The target is an oxidoreductase, or possibly one domain of it.

Target sequence: MSRYTITVTGQGRSDPEAIIGYDPPLRTYFLQAFPHQETDEPGLWLGTHDRAFETLGYLRHAAIARGYHFMPLPAEVSSKLIEDKVAAGTAARVGLA

Starting nanobody, numbered sequentially along the chain: QVQLVESGGGLVQAGGSLRLSCTASGRISIIGENAWFRQAPGKEREFLATVRKSDDSTYYMDSVKGRFTISRDKGKNTVYLQMDSLKPEDTAVYYCTALSVRFGREYYWGQGTQVTVSS

Every structure and outcome here comes from computation, and none has been checked by experiment.

## Mutant 1: R102V

Let's talk about R102V, which trades a long, positive side chain in the binder's CDR3 for a short hydrophobic one. The starting design has no reliable placement on the target, so R102 has no assignable partner. The replacement hurts predicted binding. The mutant cannot be placed either, leaving no contacts to explain the loss, and the starting sequence remains the working design.

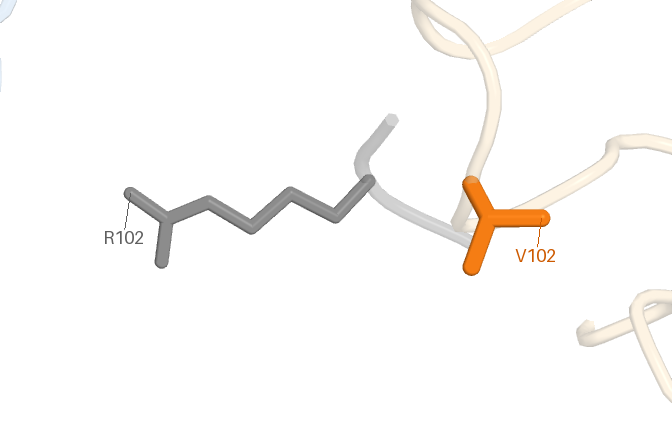
R102V, with the old binder laid onto the new pose and no target residue near enough to draw; close-ups show the old side chain in gray, the new in orange and target residues in blue. Here and below, any dashes link polar atoms that lie close in one sampled model; the text counts only contacts that most of the models share.

## Mutant 2: L99E

L99, also in CDR3, likewise has no known partner. Applied to the working design, L99E disfavors binding in the prediction. The pose is still uncertain, so I cannot say whether the new charge or the missing leucine is responsible. We keep L99.

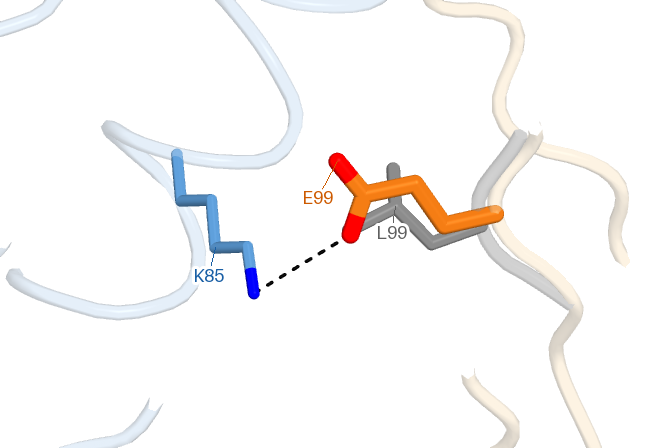
L99E near target K85, with the old binder laid onto the new pose.

## Mutant 3: L99F

Here the same leucine, still without defined contacts, becomes a larger aromatic residue. With L99F, the modelled association with the target seems to deteriorate. Again no dependable pose emerges. Staying hydrophobic is apparently not enough at this position, and the replacement is dropped.

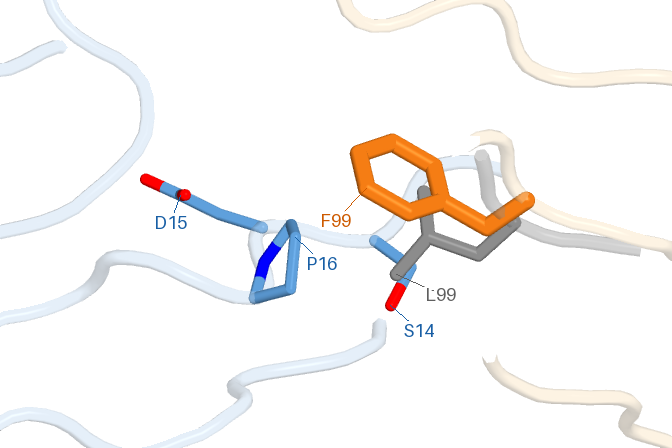
L99F near target S14, D15 and P16, with the old binder laid onto the new pose.

## Mutant 4: Y59F

Y59F removes the hydroxyl from a CDR2 tyrosine whose contacts are so far undefined. After this replacement, the complex is predicted to be about as strong as before. F59 does rest against target H49, a reasonable partner for an aromatic ring, but the hydroxyl seems to matter little either way. Y59 stays.

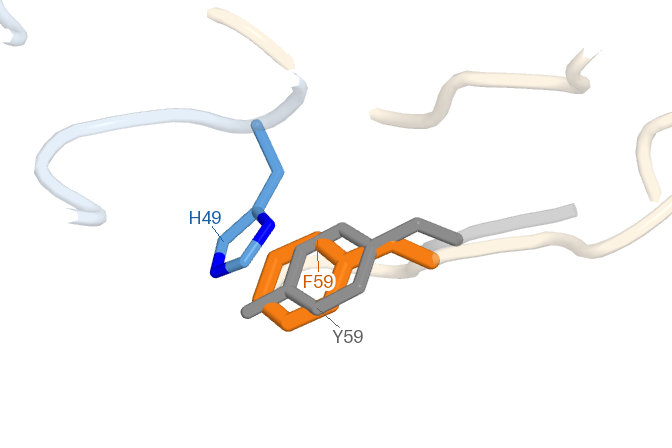
Y59F beside target H49.

## Mutant 5: T50N

T50 lies in CDR2, with no established contact. With T50N in place, the target is predicted to be engaged far better than by the working design. The binder now has a defined pose, in which N50 hydrogen-bonds to the backbone of target T48. An amide suits an exposed peptide group, although one bond need not account for so large a change. This mutant becomes the working design.

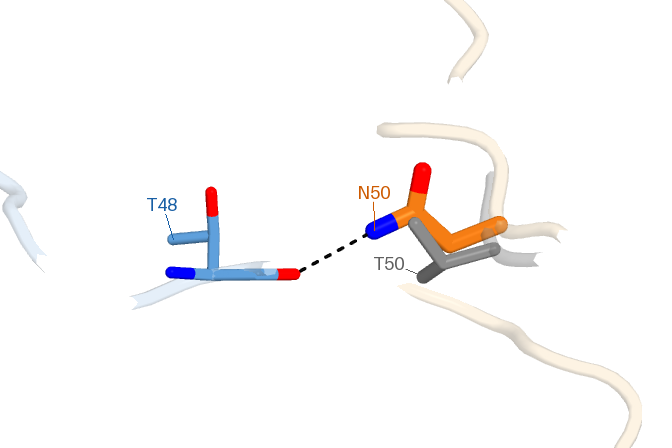
T50N beside target T48.

## Mutant 6: Y107I

In this pose, Y107 of CDR3 lies against target M1, D23, P25 and L26 and hydrogen-bonds to D23. The Y107I mutant's predicted binding falls far short of the working design's, and the model no longer settles on a pose. Isoleucine is hydrophobic, but it offers neither a broad ring to lay on the proline nor a hydroxyl for the aspartate, which probably explains the loss. We keep the tyrosine.

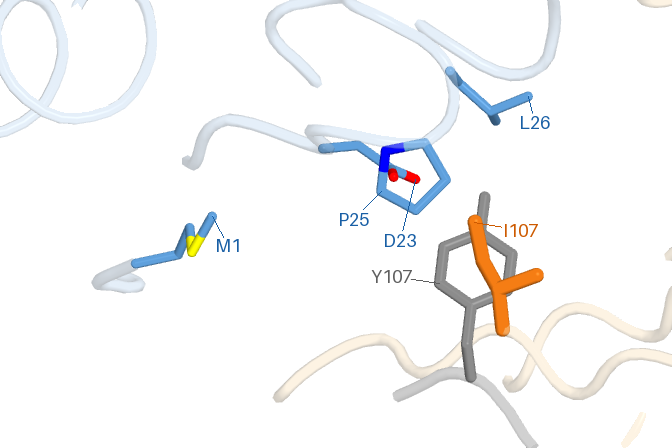
Y107I with target M1, D23, P25 and L26.

## Mutant 7: R105T

Consider R105T, also in CDR3. The arginine packs against target M1, D23, F30 and Q32, forms a salt bridge with D23, and hydrogen-bonds to Q32 and the backbone of G47, while its own backbone bonds to target R3. The replacement badly hurts predicted binding.

Of those contacts, T105 retains only M1 and R3. Binder G104 also loses its backbone bond to target Q32, and binder Y107 leaves L26. New contacts elsewhere, including a salt bridge from binder R52 to target E41, do not compensate. Threonine is presumably too short to reach the arginine's polar partners, so R105 stays.

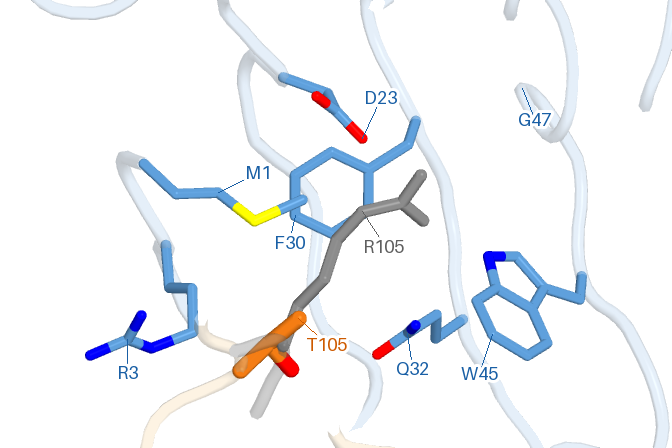
R105T with target M1, R3, D23, F30, Q32, W45 and G47.

## Mutant 8: R102K

Binder R102 now packs against target D40 and forms a salt bridge with it. Applied to the working design, the conservative R102K strongly disfavors computed binding. Yet lysine keeps both interactions, and the only contact lost is between binder Y107 and target L26. Arginine's flat guanidinium may fit the carboxylate better, but the contacts do not really explain a drop this large. R102 is retained.

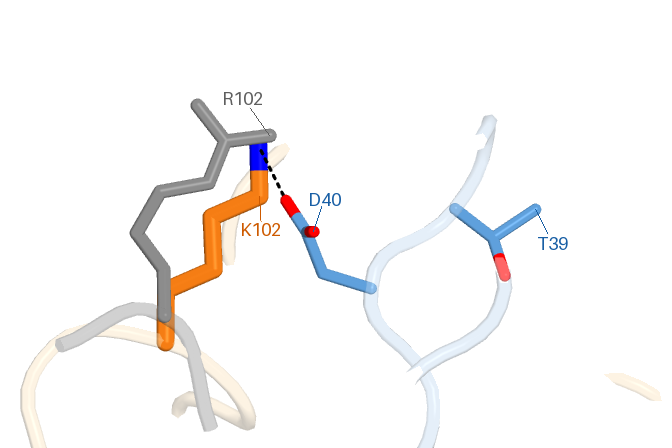
R102K with target T39 and D40.

## Mutant 9: R105Y

R105Y puts an aromatic ring in place of the arginine that links target D23, Q32 and G47. With it, the predicted association deteriorates sharply, and the replacement is discarded.

Tyrosine preserves the packing, adds target W45 and even hydrogen-bonds to D23. However, the salt bridge and the bonds to Q32 and G47 disappear, and binder F37, F47 and G104 each lose a contact. Taken with the threonine result, this suggests that the site needs arginine's charge and multiple hydrogen-bond donors as well as its bulk.

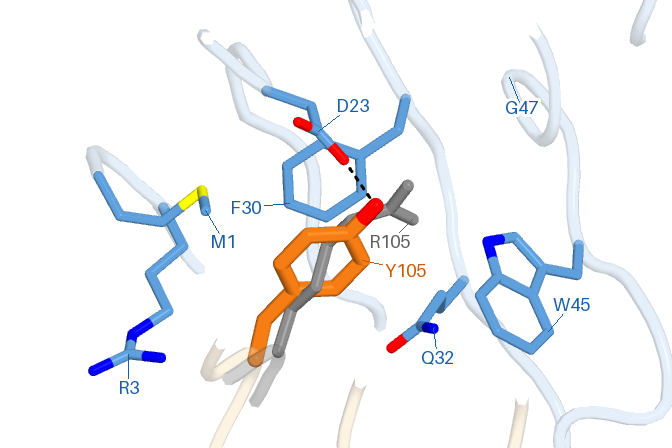
R105Y with target M1, R3, D23, F30, Q32, W45 and G47.

## Mutant 10: R52Y

R52, in the binder's CDR2, lies against target W45. Owing to R52Y, the modelled complex weakens greatly and loses its defined pose. A ring might seem a natural partner for tryptophan, but a flexible, positive side chain probably suits this spot better, with the acidic target E41 nearby. The arginine stays.

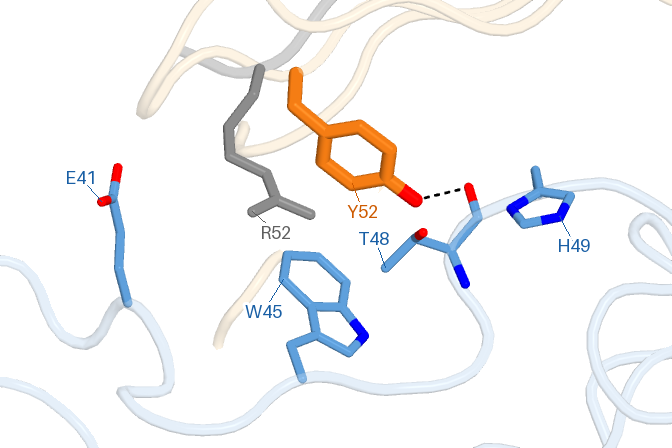
R52Y with target E41, W45, T48 and H49.

## Mutant 11: G32A

Binder G32, in CDR1, only grazes target W45. With G32A in place, the target is predicted to be engaged better than by the working design. Alanine's contact with W45 is still marginal, and binder Y107 loses target L26, so new packing hardly explains the gain. The methyl group may instead restrict a flexible loop. We carry G32A forward alongside T50N.

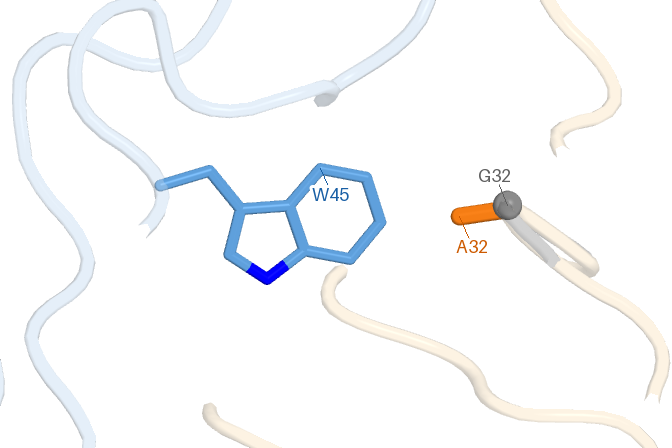
G32A beside target W45.

## Mutant 12: S54T

S54, in CDR2, hydrogen-bonds to target E41. The S54T mutant's predicted binding parallels that of the working design. Threonine keeps the bond and adds packing against target T39 and E41, to no clear benefit. Either small hydroxyl residue seems to serve, and we stay with serine.

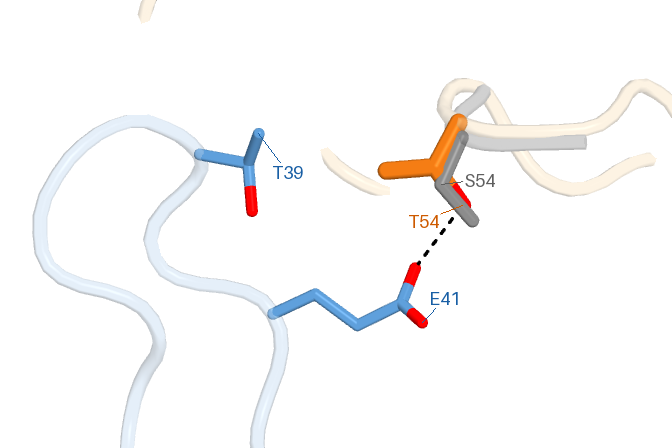
S54T with target T39 and E41.

## Mutant 13: G104M

Now take G104M, at the CDR3 glycine whose backbone hydrogen-bonds to target Q32. It hurts predicted binding. Methionine gains contact with target R3, but the bond to Q32 goes. Glycine may allow a backbone shape or a close approach that a large side chain prevents, so we keep it.

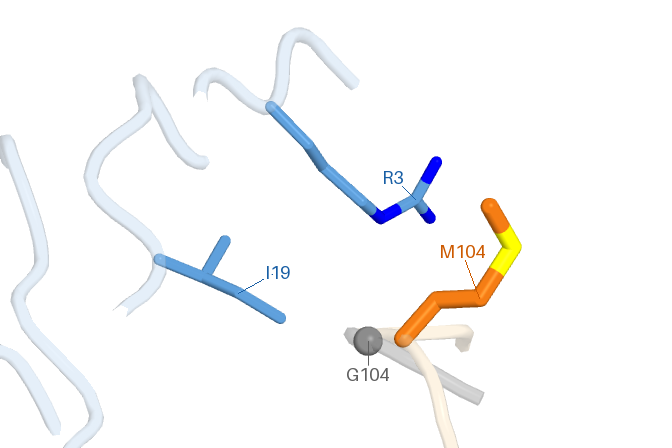
G104M with target R3 and I19.

## Mutant 14: R52Q

In the current working design, binder R52 packs against both E41 and W45 of the target. Applied here, R52Q strongly disfavors predicted binding. Glutamine holds on to W45 but loses E41, and the salt bridge between binder framework E44 and target R27 also disappears. Two quite different neutral residues have now fared badly, which points to a need for arginine's charge, its reach, or both. R52 remains.

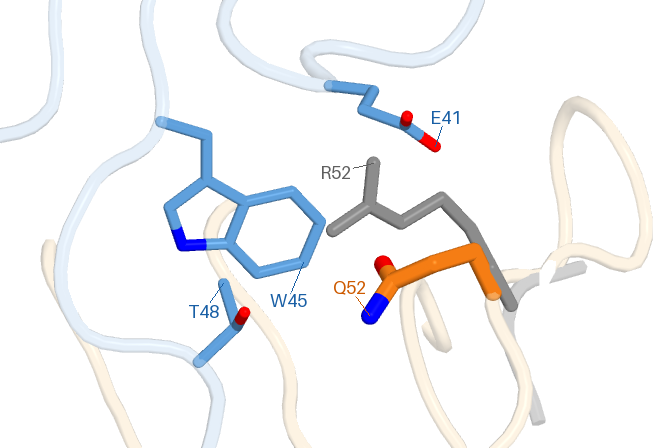
R52Q with target E41, W45 and T48.

## Mutant 15: N50S

N50S shortens the binder side chain that hydrogen-bonds to the backbone of target T48. With it, the computed association seems to hold. Serine only brushes T48, so that bond looks dispensable. The earlier gain may have come more from removing threonine, whose beta branch both asparagine and serine lack. The working design keeps N50.

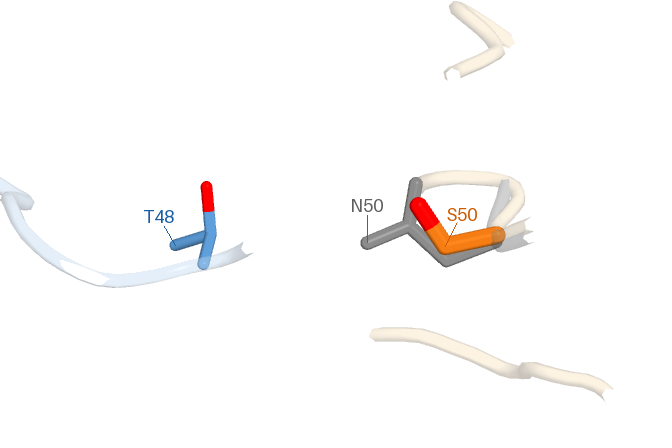
N50S beside target T48.

## Mutant 16: Y107T

Binder Y107 currently covers target M1, D23 and P25 and hydrogen-bonds to D23. Owing to Y107T, the predicted complex weakens greatly. Threonine scarcely reaches M1 and D23, and a new salt bridge from binder E106 to target R3 does not make up for it. As with isoleucine, a short branched residue seems unable to span this patch, even with a hydroxyl. Y107 stays.

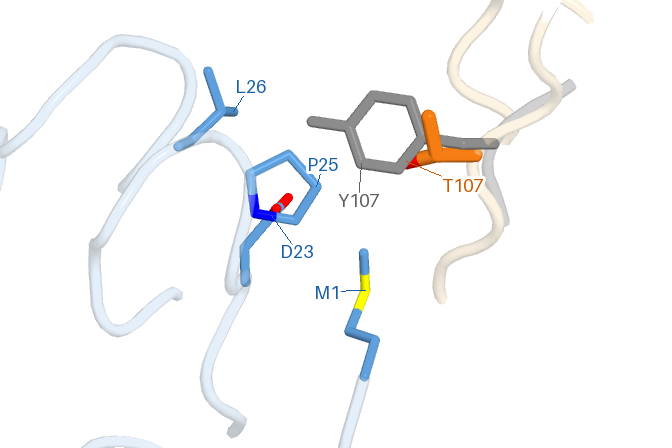
Y107T with target M1, D23, P25 and L26.

## Mutant 17: L99I

With the binder now placed, L99 makes only glancing contact with target W45. With L99I in place, the modelled target is engaged about as well as before.

Isoleucine has no consistent target contact, but CDR3 changes its pairings. Binder G104 and R105 let go of target Q32, while the backbones of binder V101 and F103 bond to target Q32 and R3, respectively. These exchanges may roughly cancel. We keep leucine.

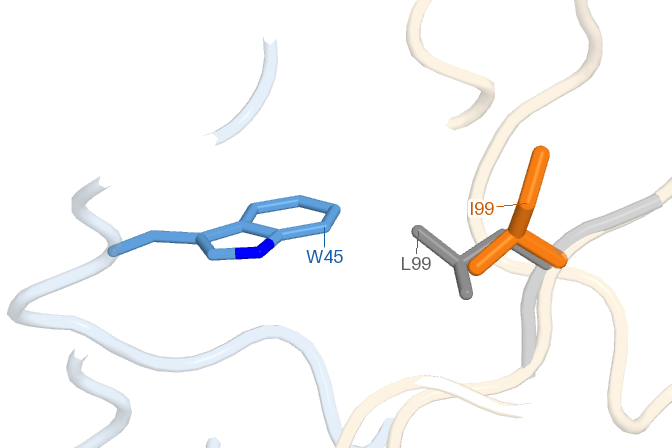
L99I near target W45.

## Mutant 18: A32V

A32V enlarges the CDR1 alanine that lightly touches target W45. The mutant's predicted binding is on a par with the working design's. Valine packs against target D40 and W45, but binder V101 loses W45, so one contact may simply replace another. Both residues would restrain the loop more than glycine does. A32 is retained.

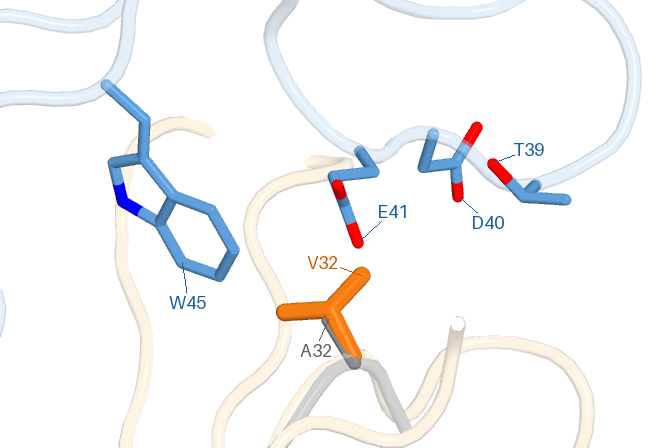
A32V with target T39, D40, E41 and W45.

## Mutant 19: E33M

Let's turn to E33M, at a CDR1 glutamate that just skims target W45 and T48. It helps predicted binding. Methionine packs against both residues, while binder R52 leaves W45 and forms a salt bridge with target E41. A flexible nonpolar side chain suits the tryptophan ring, and removing a negative charge near an acidic loop may also help. This replacement is kept.

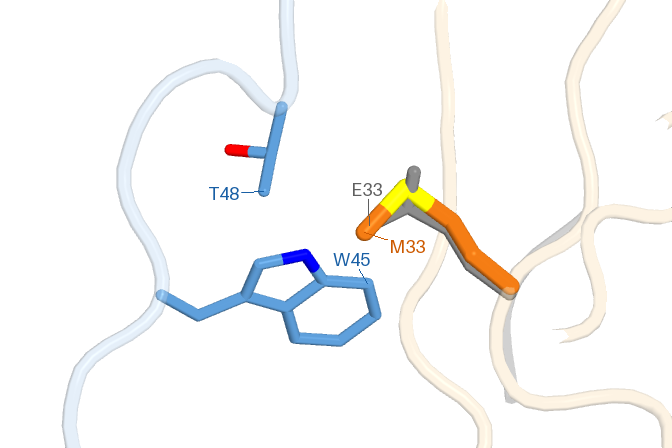
E33M with target W45 and T48.

## What the target wants

The best design combines G32A, E33M and T50N. It has a confidently modelled interface and is predicted to bind far better than the starting nanobody.

Final sequence: QVQLVESGGGLVQAGGSLRLSCTASGRISIIAMNAWFRQAPGKEREFLANVRKSDDSTYYMDSVKGRFTISRDKGKNTVYLQMDSLKPEDTAVYYCTALSVRFGREYYWGQGTQVTVSS

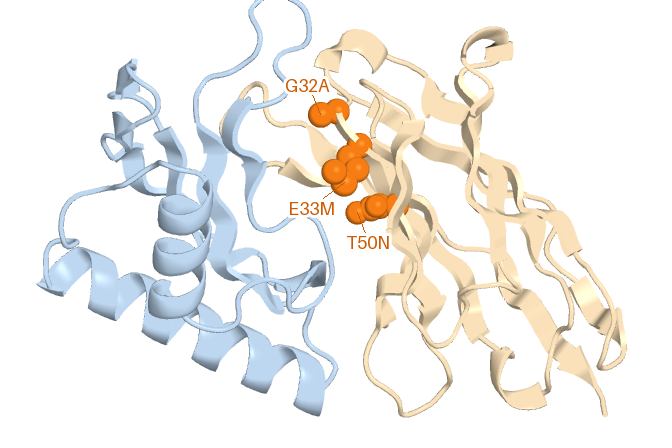
The final complex, with the target in pale blue, the binder in pale orange and the side chains that differ from the start as orange spheres.

The predictions favor a binder that meets the target's acidic residues with arginines: R105 at target D23, R102 at D40 and R52 at E41. They also favor tyrosine at binder position 107, lying across target M1 and P25 and bonding to D23, and glycine at 104, close to target Q32.

Around target W45, the preference is for small nonpolar alanine or valine at binder position 32 and methionine at 33. Asparagine or serine serves at binder position 50, and serine or threonine at 54. The framework contributes too, with binder F37, F47 and W109 covering the target's P25 and L26 patch and binder E44 pairing with target R27, though these positions were never varied.

The predictions argue against neutral residues at binder positions 52 and 105, even lysine at 102, short branched residues at 107, bulk at 104 and threonine at 50. Extra contacts alone are a poor reason to accept a replacement, since several mutants gain them with no improvement in predicted binding.